# Reshaping an antibody against a cupin protein

The target is a cupin type-2 domain-containing protein from unclassified Nitrospirota.

Target sequence: MISFRDDRPNVHLVYDAPGIRAALFCLKAGQVVEPHVAPMNVLMTVVRGHGWILMGEDGELPVEAGSLVACRPDEPHGMRAPKDTDLVVLAVISAAPHPAH

Starting antibody Fv, numbered sequentially along each chain: VH: DVQLQESGPSLVKPSQTLSLTCSVTGDSVTRRRWSWIRKFPGNRLEYMGFVNRDGDPSYNPSLKSRISITRDTSKNQYYLDLNSVTTEDTATYYCANYNLNYWGQGTLVTVSA VL: DIVLTQSPATLSVTPGNSVSLSCRASQSLSRNLHWYQQKSHESPRLLIKYTNKLASGIPSRFSGSGSGTDFTLSINSVETEDFGMYFCQQTASSFRTFGGGTKLEIK

This is the structural model for those sequences.
Amino acid sequence: MISFRDDRPNVHLVYDAPGIRAALFCLKAGQVVEPHVAPMNVLMTVVRGHGWILMGEDGELPVEAGSLVACRPDEPHGMRAPKDTDLVVLAVISAAPHPAH
Amino acid sequence: DVQLQESGPSLVKPSQTLSLTCSVTGDSVTRRRWSWIRKFPGNRLEYMGFVNRDGDPSYNPSLKSRISITRDTSKNQYYLDLNSVTTEDTATYYCANYNLNYWGQGTLVTVSA
Amino acid sequence: DIVLTQSPATLSVTPGNSVSLSCRASQSLSRNLHWYQQKSHESPRLLIKYTNKLASGIPSRFSGSGSGTDFTLSINSVETEDFGMYFCQQTASSFRTFGGGTKLEIK
Repeated sequence: MISFRDDRPNVHLVYDAPGIRAALFCLKAGQVVEPHVAPMNVLMTVVRGHGWILMGEDGELPVEAGSLVACRPDEPHGMRAPKDTDLVVLAVISAAPHPAH
Repeated sequence: DVQLQESGPSLVKPSQTLSLTCSVTGDSVTRRRWSWIRKFPGNRLEYMGFVNRDGDPSYNPSLKSRISITRDTSKNQYYLDLNSVTTEDTATYYCANYNLNYWGQGTLVTVSA
Repeated sequence: DIVLTQSPATLSVTPGNSVSLSCRASQSLSRNLHWYQQKSHESPRLLIKYTNKLASGIPSRFSGSGSGTDFTLSINSVETEDFGMYFCQQTASSFRTFGGGTKLEIK
């Protein structure tokens, strides 16, 4: 269910099972999920709107509804909605390959 | 090679607006996100805010009502305006890129009656 | 807000010895913690990004470790050019914050 917060991006799980999760990121116009690293593979698809996926150092990849972007473990990633429109991204998160034994 | 240089007044009176310029060379101001950081007496650092590649700014909530960060793409510069300053705004002000791996040399601004 | 507490405030060391500087966070950062050096009369310099990734041009005697709330910057065999201030910085949530710093000085 798409829903927004005024104070920060609204993030909630829409699917949660062993080895795979899906979270909905709902950004009101002008909101940002700052670049960060995580130990999982992440597939991000834009459900509504347009904006940017933030990748690497200062990278900004323009995206729109239907866009799909993948991030590997330890690859910095974030997202930004423009000032004039909301951005909704579905993130599918799967476990990284097993750490070395 | 990216280089950053701060310029502006070294003395500002209380209640006035502190205005600084960062001149960027070796890269376009539109190719990166650019930030302002300040260091208070006593070595405390504060990330003040930044401007995105499309010109939209993001500000530290503690400064939100007083801060403005803008840019001029034709001059390859970006700017800090901090309104209604007090002596507590006395600090060394740095321009830097968003990820803080390129820094200007810093400029000391003293707020004093 | 996320508070970063650095300890000790001052660390005295003889060149050639190794040191560790601590940064503790008020809530989990995962690995989103960075380290900066600032020498006297210089601008800050990025040392370590994302806990343990050495920034470009930084000597291998610097290393970072930790996760969650406890992070460490290690300097193996301190050299005279290493004296100065060290700051940690988080990018995990909200707005970015710095620790209060550790002064590394000659013993």

All structures and binding outcomes here are computed predictions, not laboratory measurements.

## 1. Light-chain S30L

Does light-chain S30L, in CDR-L1, enhance binding? No, predicted binding is essentially unaltered, and the starting design remains the parent.

Ser30 has no lasting contact with the target, and leucine only grazes target Val37. Meanwhile, heavy-chain Arg32 stops resting against target Asp58. Such a glancing hydrophobic touch probably buries too little surface to matter.

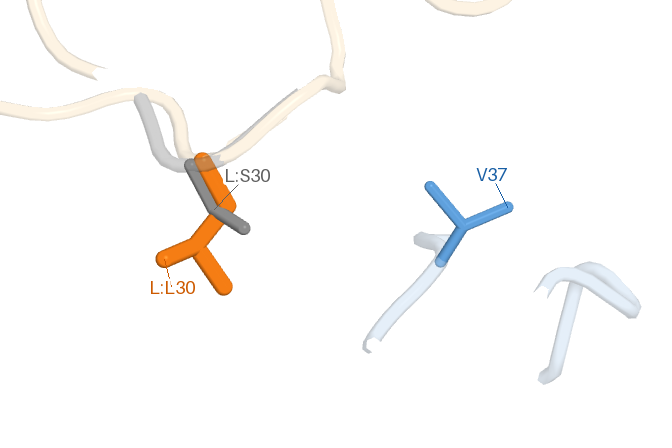
Light-chain S30L near target Val37, with the old side chain gray, the new one orange and the target blue. These views use one predicted model apiece and draw its polar contacts as dashes; some don't hold up in repeat predictions, and the text doesn't count them.

## 2. Heavy-chain R33F, F50S, Y98H and N99W

True or false: heavy-chain R33F, F50S, Y98H and N99W together strengthen binding. False; predicted binding gets weaker, so the parent stays.

In the parent, Tyr98 hydrogen-bonds to target Glu34, and Asn99 to target Asp58 and the Glu57 backbone. Arg33 and Phe50 touch the target only lightly. The candidate has no reliably modelled placement, so its contacts are unknown, though bulky aromatics may suit this acidic surface poorly.

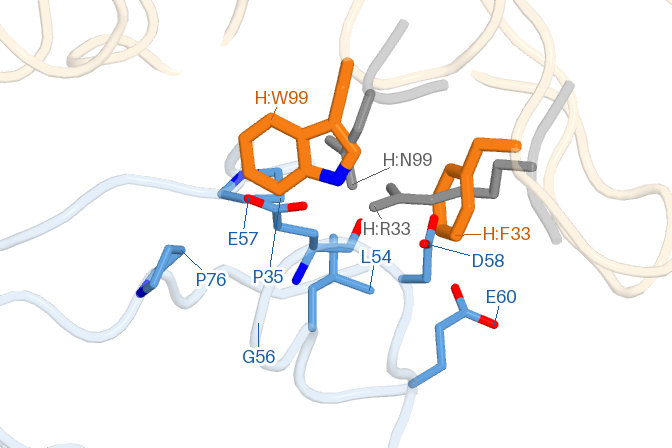
Heavy-chain N99W and R33F, with target residues including Glu57, Asp58 and Glu60.

## 3. Light-chain R31Y

Would light-chain R31Y be expected to raise or lower binding? Neither; it likely leaves binding unchanged, and it is not kept.

This CDR-L1 arginine forms a salt bridge with target Asp74. Tyrosine gives that up and leans against target Pro39. Aromatic rings sit well on proline, so one interaction may offset the other.

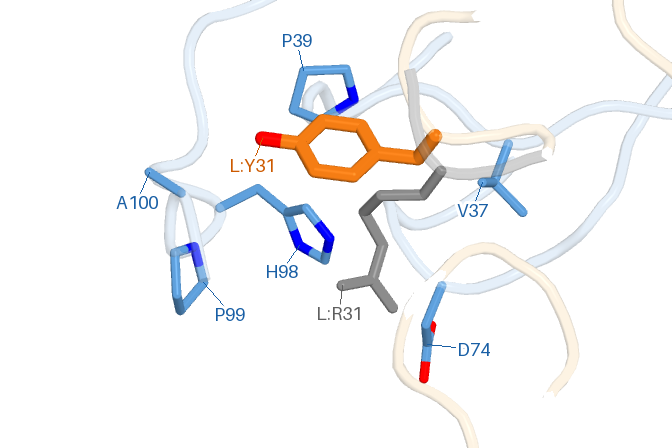
Light-chain R31Y, with target residues including Val37, Pro39 and Asp74.

## 4. Light-chain R31K

Is the light-chain R31K candidate a stronger or weaker binder than the parent? Neither; it is predicted to be about on par, so arginine stays.

Lysine keeps the positive charge but loses the bridge to target Asp74, merely brushing Val37. Heavy-chain Arg53 gains a hydrogen bond to the target's Glu60 backbone. Together with the tyrosine result, this suggests the Asp74 bridge is dispensable in this parent.

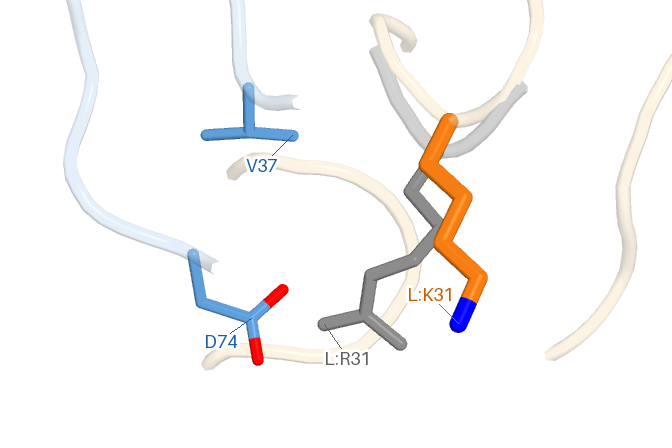
Light-chain R31K beside target Val37 and Asp74.

## 5. Heavy-chain D54N, D56E and N99S with light-chain R96L

How do heavy-chain D54N, D56E and N99S with light-chain R96L alter recognition? Predicted recognition worsens, and the set is dropped.

In the parent's heavy chain, Asp54 pairs with target Arg80, Asp56 lies against target Lys83, and Asn99 bonds to target Glu57 and Asp58. Light-chain Arg96 has no stable partner. The candidate's binding geometry is uncertain. Neutralizing Asp54 is a plausible cost, but it cannot be separated from the other replacements.

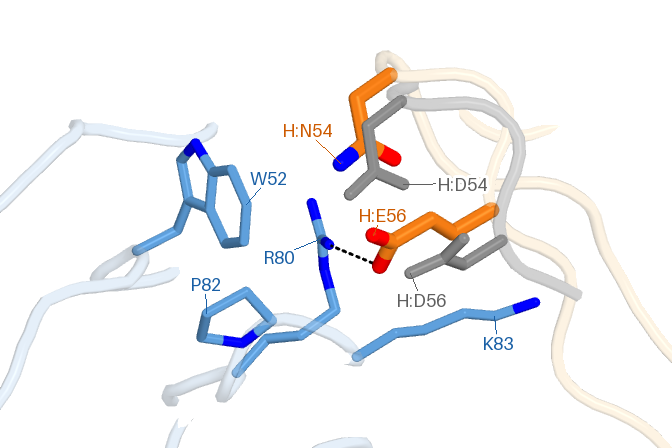
Heavy-chain D56E and D54N with target Trp52, Arg80, Pro82 and Lys83.

## 6. Heavy-chain R53P

Heavy-chain R53P makes a better binder: agree or disagree? Agree; it is predicted to bind far better and becomes the parent.

Both residues at this CDR-H2 position rest against target Glu60, so the contact changes lie elsewhere. Heavy-chain Asn97 and Asn99 close in on target Asp58, with Asn99 adding a hydrogen bond from its backbone. Heavy-chain Tyr98 leaves target Pro35, and light-chain Asn32 loses its bond to the target's Val37 backbone. Proline restricts backbone motion and may settle the loop in a shape that seats the antibody better.

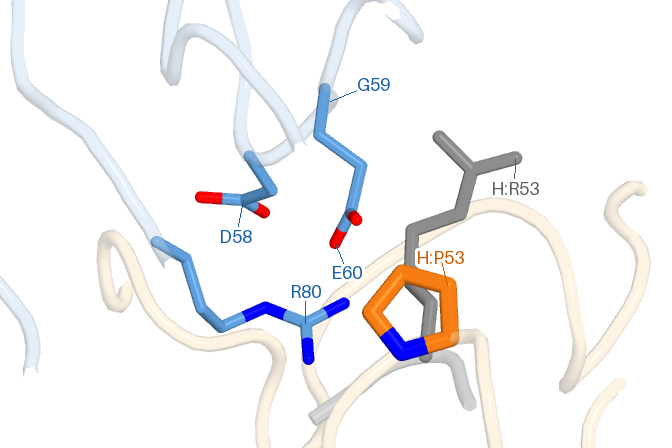
Heavy-chain R53P with target Asp58, Gly59, Glu60 and Arg80.

## 7. Heavy-chain Y98Q and N99S

Is binding enhanced by heavy-chain Y98Q and N99S, in CDR-H3? Yes, the predicted gain is large, and both are carried forward.

Gln98 gives up tyrosine's hydrogen bond to target Glu34 but stays against Asp58. Ser99 preserves asparagine's hydrogen bonding to that aspartate. Target Glu34 now forms salt bridges with heavy-chain Arg33 and light-chain Arg96, although Arg33 also approaches the like-charged target Arg80. The smaller side chains may make room for these bridges, but the credit belongs to the pair.

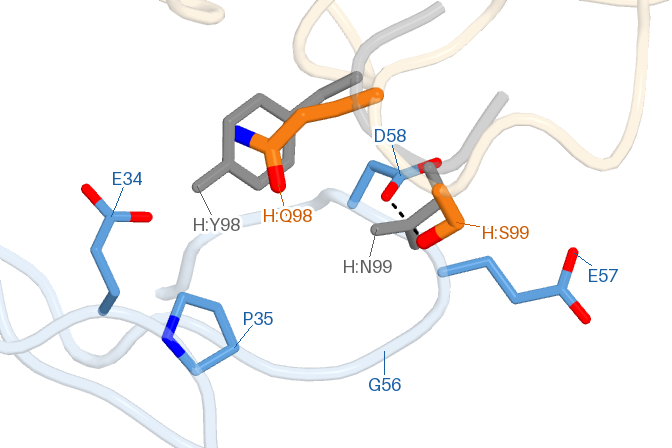
Heavy-chain N99S and Y98Q, with target residues including Glu34, Glu57 and Asp58.

## 8. Heavy-chain N52Q and Q98K

True or false: heavy-chain N52Q with Q98K strengthens binding. False; computed binding is far weaker, and neither is kept.

Gln52 lies against target Arg80 as asparagine does. Lys98 gains a salt bridge to target Glu34 and bonds through its backbone to Asp58. However, heavy-chain Arg33 loses its backbone bond with target Asp58, and heavy-chain Asp56 its bridge to target Lys83. The new charge pair may come at the price of a better arrangement.

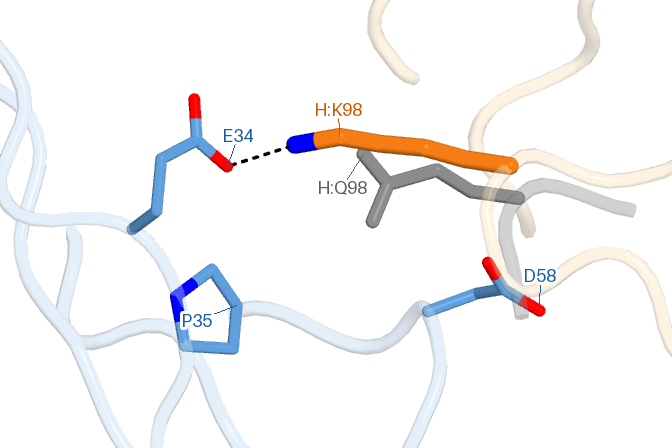
Heavy-chain Q98K with target Glu34, Pro35 and Asp58.

## 9. Heavy-chain R32G and D56E

Should heavy-chain R32G with D56E raise or lower binding? Lower it, according to the prediction, so the parent stands.

Arg32, in CDR-H1, forms salt bridges with target Glu57 and Asp58. Glycine offers only a backbone bond to Asp58, while neighboring Arg33 loses its own. Glu56 retains aspartate's contacts with target Lys83, making the missing arginine the likelier cause.

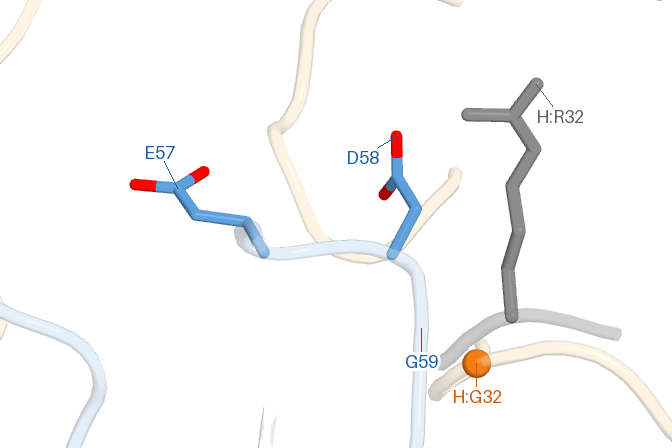
Heavy-chain R32G with target Glu57, Asp58 and Gly59.

## 10. Heavy-chain D56G with light-chain N32L, T91V and R96P

Does heavy-chain D56G with light-chain N32L, T91V and R96P give a stronger or weaker binder? A much weaker one is predicted, and it is set aside.

The replacements remove the side chains that pair heavy-chain Asp56 with target Lys83 and light-chain Arg96 with target Glu34. In the parent, light-chain Asn32 also bonds to the target's Pro35 backbone, while Thr91 skims Glu34. No trustworthy complex emerges for the candidate, so blaming the lost polar groups remains an inference.

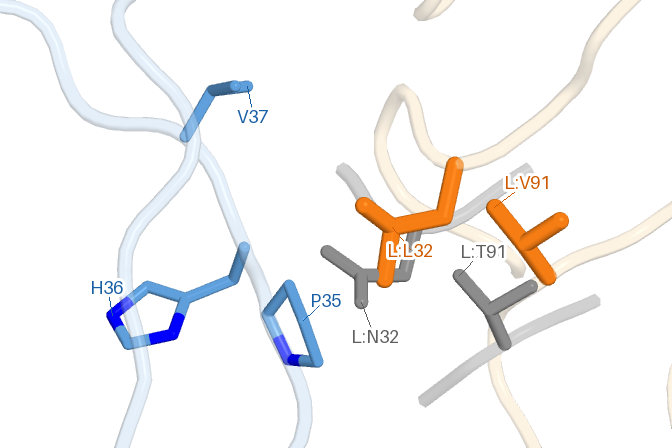
Light-chain N32L and T91V with target Pro35, His36 and Val37.

## 11. Heavy-chain Q98R

How does heavy-chain Q98R alter recognition? Modelled recognition worsens sharply, so glutamine stays.

Where glutamine simply rests against target Asp58, arginine bonds to it through the backbone and bridges to target Glu34. As with lysine, the backbone bond between heavy-chain Arg33 and target Asp58 disappears. Light-chain Asn32 also loses its bond to target Pro35. A long cation here may disturb neighbors that already satisfy Glu34.

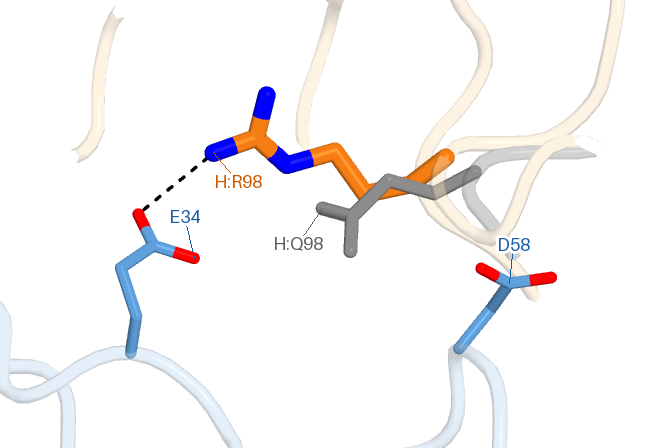
Heavy-chain Q98R with target Glu34 and Asp58.

## 12. Heavy-chain R33F and N52R

Heavy-chain R33F with N52R improves on the parent: agree or disagree? Disagree; the candidate is predicted to bind far worse and is dropped.

In the parent, Arg33 pairs with target Glu34, and Asn52 lies against target Arg80. Phenylalanine cannot form a salt bridge, and a new arginine could repel Arg80. Either might hurt, but the modelled complex is too uncertain to tell.

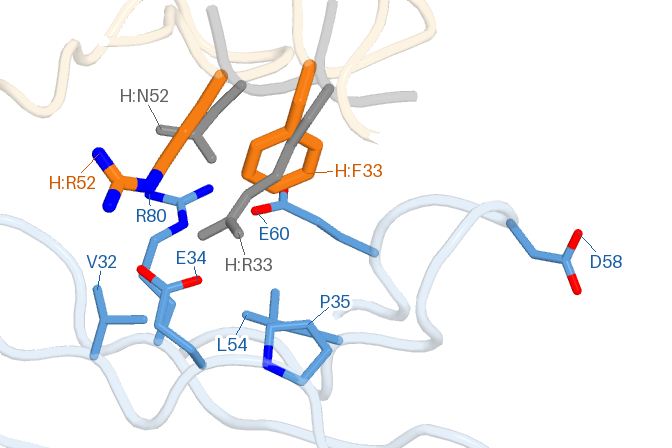
Heavy-chain R33F and N52R, with target residues including Glu34, Asp58 and Arg80.

## 13. Heavy-chain D56S

Does heavy-chain D56S enhance binding? No, predicted binding is greatly diminished, and aspartate stays.

Asp56, in CDR-H2, sits against target Lys83 and forms a salt bridge with it. The short, neutral serine loses that partner and only grazes target Arg80. This lone replacement suggests that negative charge matters here, consistent with glutamate preserving the bridge in candidate 9.

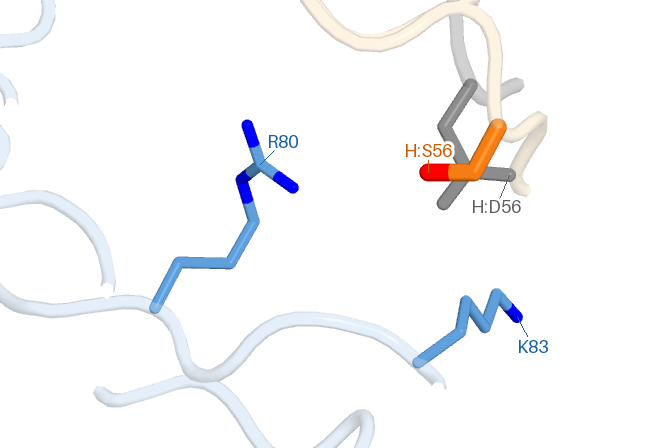
Heavy-chain D56S with target Arg80 and Lys83.

## 14. Heavy-chain N52Y

True or false: heavy-chain N52Y strengthens binding. False; predicted binding is essentially unchanged, and the parent is retained.

Tyrosine takes asparagine's place against target Arg80. Heavy-chain Arg33 loses its bridge to target Glu34, but escapes Arg80's like charge and bonds to the target backbone at Glu57 and Gly59. These changes may roughly cancel.

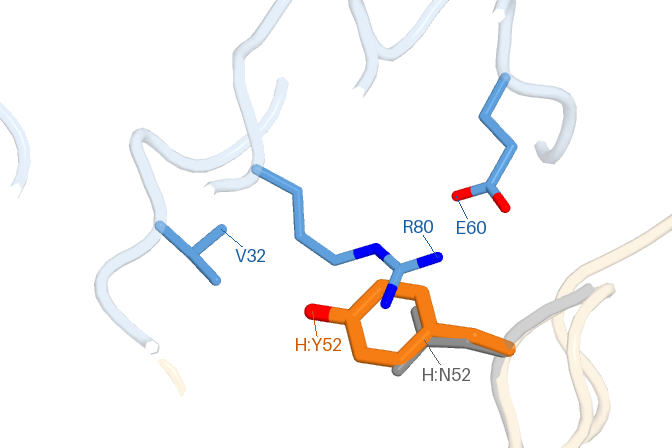
Heavy-chain N52Y with target Val32, Glu60 and Arg80.

## 15. Light-chain N32L and S93F

Would light-chain N32L with S93F be expected to raise or lower binding? Lower it, most likely, so neither is adopted.

Leucine stays against target His36, but its side chain cannot reproduce Asn32's hydrogen bond to the Pro35 backbone. In CDR-L3, Ser93 brushes target Glu34, whereas phenylalanine finds no consistent partner. Light-chain Arg31 also slips off target Val37. The pair seems to sacrifice a polar contact without gaining useful packing.

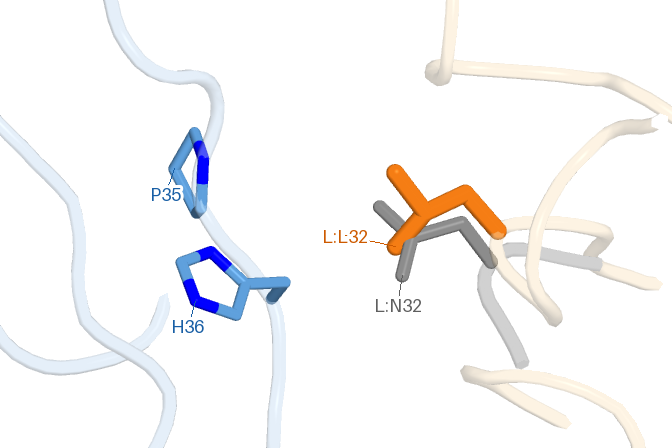
Light-chain N32L with target Pro35 and His36.

## 16. Heavy-chain S99P with light-chain K53M, T91S and S94A

Is the candidate with heavy-chain S99P and light-chain K53M, T91S and S94A stronger or weaker? It is predicted to be stronger and becomes the parent.

Pro99 trades serine's hydrogen bonds to target Asp58 for a close fit against Gly56 and Glu57. In CDR-L2, Met53 settles against target Asp74, which lysine hardly reaches. Light-chain positions 91 and 94 still only skim target Glu34.

Heavy-chain Arg31 gains bonds to the target backbone at Asp58 and Glu60, as does heavy-chain Arg32 at Gly56. Heavy-chain Arg32, Arg33 and Asn97 lose contacts with target Asp58. A better fit along this loop may explain the gain, though no replacement is tested alone.

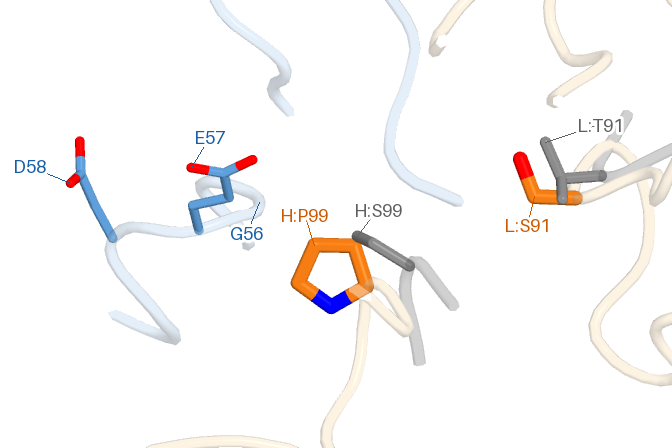
Heavy-chain S99P and light-chain T91S with target Gly56, Glu57 and Asp58.

## 17. Heavy-chain R31I, P53L and N101L with light-chain R31Y

How do heavy-chain R31I, P53L and N101L with light-chain R31Y alter recognition? Predicted recognition becomes far worse, and the parent stays.

In the heavy chain, Ile31 loses arginine's bonds to the target backbone and just brushes Gly59. Leu101 abandons target Glu57, while Leu53 still meets target Glu60 but lacks proline's rigidity. Light-chain Tyr31 loses arginine's contacts with target Val37 and Asp74. Since R31Y is neutral in an earlier parent, the heavy-chain replacements look more suspect.

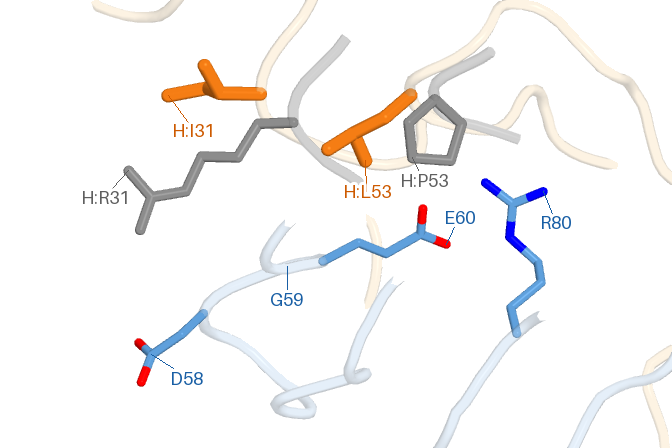
Heavy-chain P53L and R31I with target Asp58, Gly59, Glu60 and Arg80.

## What this target wants

Candidate 16 is the best design overall, predicted to bind far better than the start. It carries heavy-chain R53P, Y98Q and N99P (by way of serine), plus light-chain K53M, T91S and S94A.

Final sequence: VH: DVQLQESGPSLVKPSQTLSLTCSVTGDSVTRRRWSWIRKFPGNRLEYMGFVNPDGDPSYNPSLKSRISITRDTSKNQYYLDLNSVTTEDTATYYCANQPLNYWGQGTLVTVSA VL: DIVLTQSPATLSVTPGNSVSLSCRASQSLSRNLHWYQQKSHESPRLLIKYTNMLASGIPSRFSGSGSGTDFTLSINSVETEDFGMYFCQQSASAFRTFGGGTKLEIK

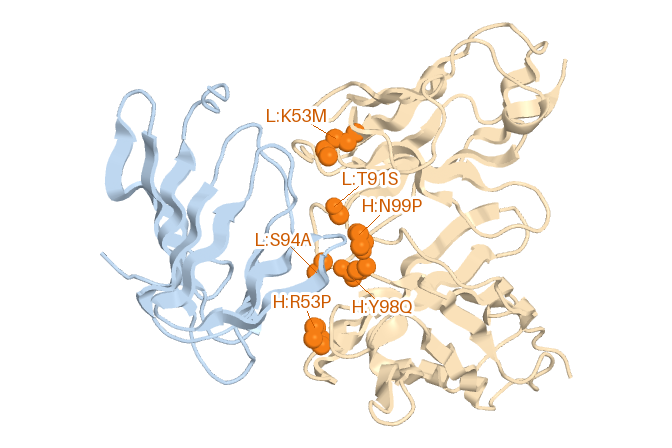
The final complex, with the target pale blue, the binder pale orange and side chains that differ from the start as orange spheres.

The predictions favor a close grip on the target's acidic stretch from Gly56 to Glu60. Heavy-chain Arg31 and Arg32 hydrogen-bond to its backbone, heavy-chain Pro53, Pro99 and Asn101 fit against it, and light-chain Lys49 pairs with Glu57. Proline at heavy-chain 53 is the only replacement that brings a large predicted gain by itself.

Around that stretch, they favor complementary charges. Heavy-chain Arg33 and light-chain Arg96 meet target Glu34, while heavy-chain Asp54 meets target Arg80. An acid also looks preferable at heavy-chain 56, although its bridge to target Lys83 is not among the final design's main contacts. Along the target's Pro35 to Val37 loop, light-chain Asn32 supplies a hydrogen bond and light-chain Tyr50 an aromatic surface.

The predictions disfavor long cations at heavy-chain 98, where neutral glutamine fares well, and serine at heavy-chain 56. Less directly, the combined replacements argue against removing the CDR-H1 arginines or swapping polar contacts for hydrophobic bulk. A new salt bridge is no guarantee of better predicted binding, particularly when nearby backbone hydrogen bonds are lost.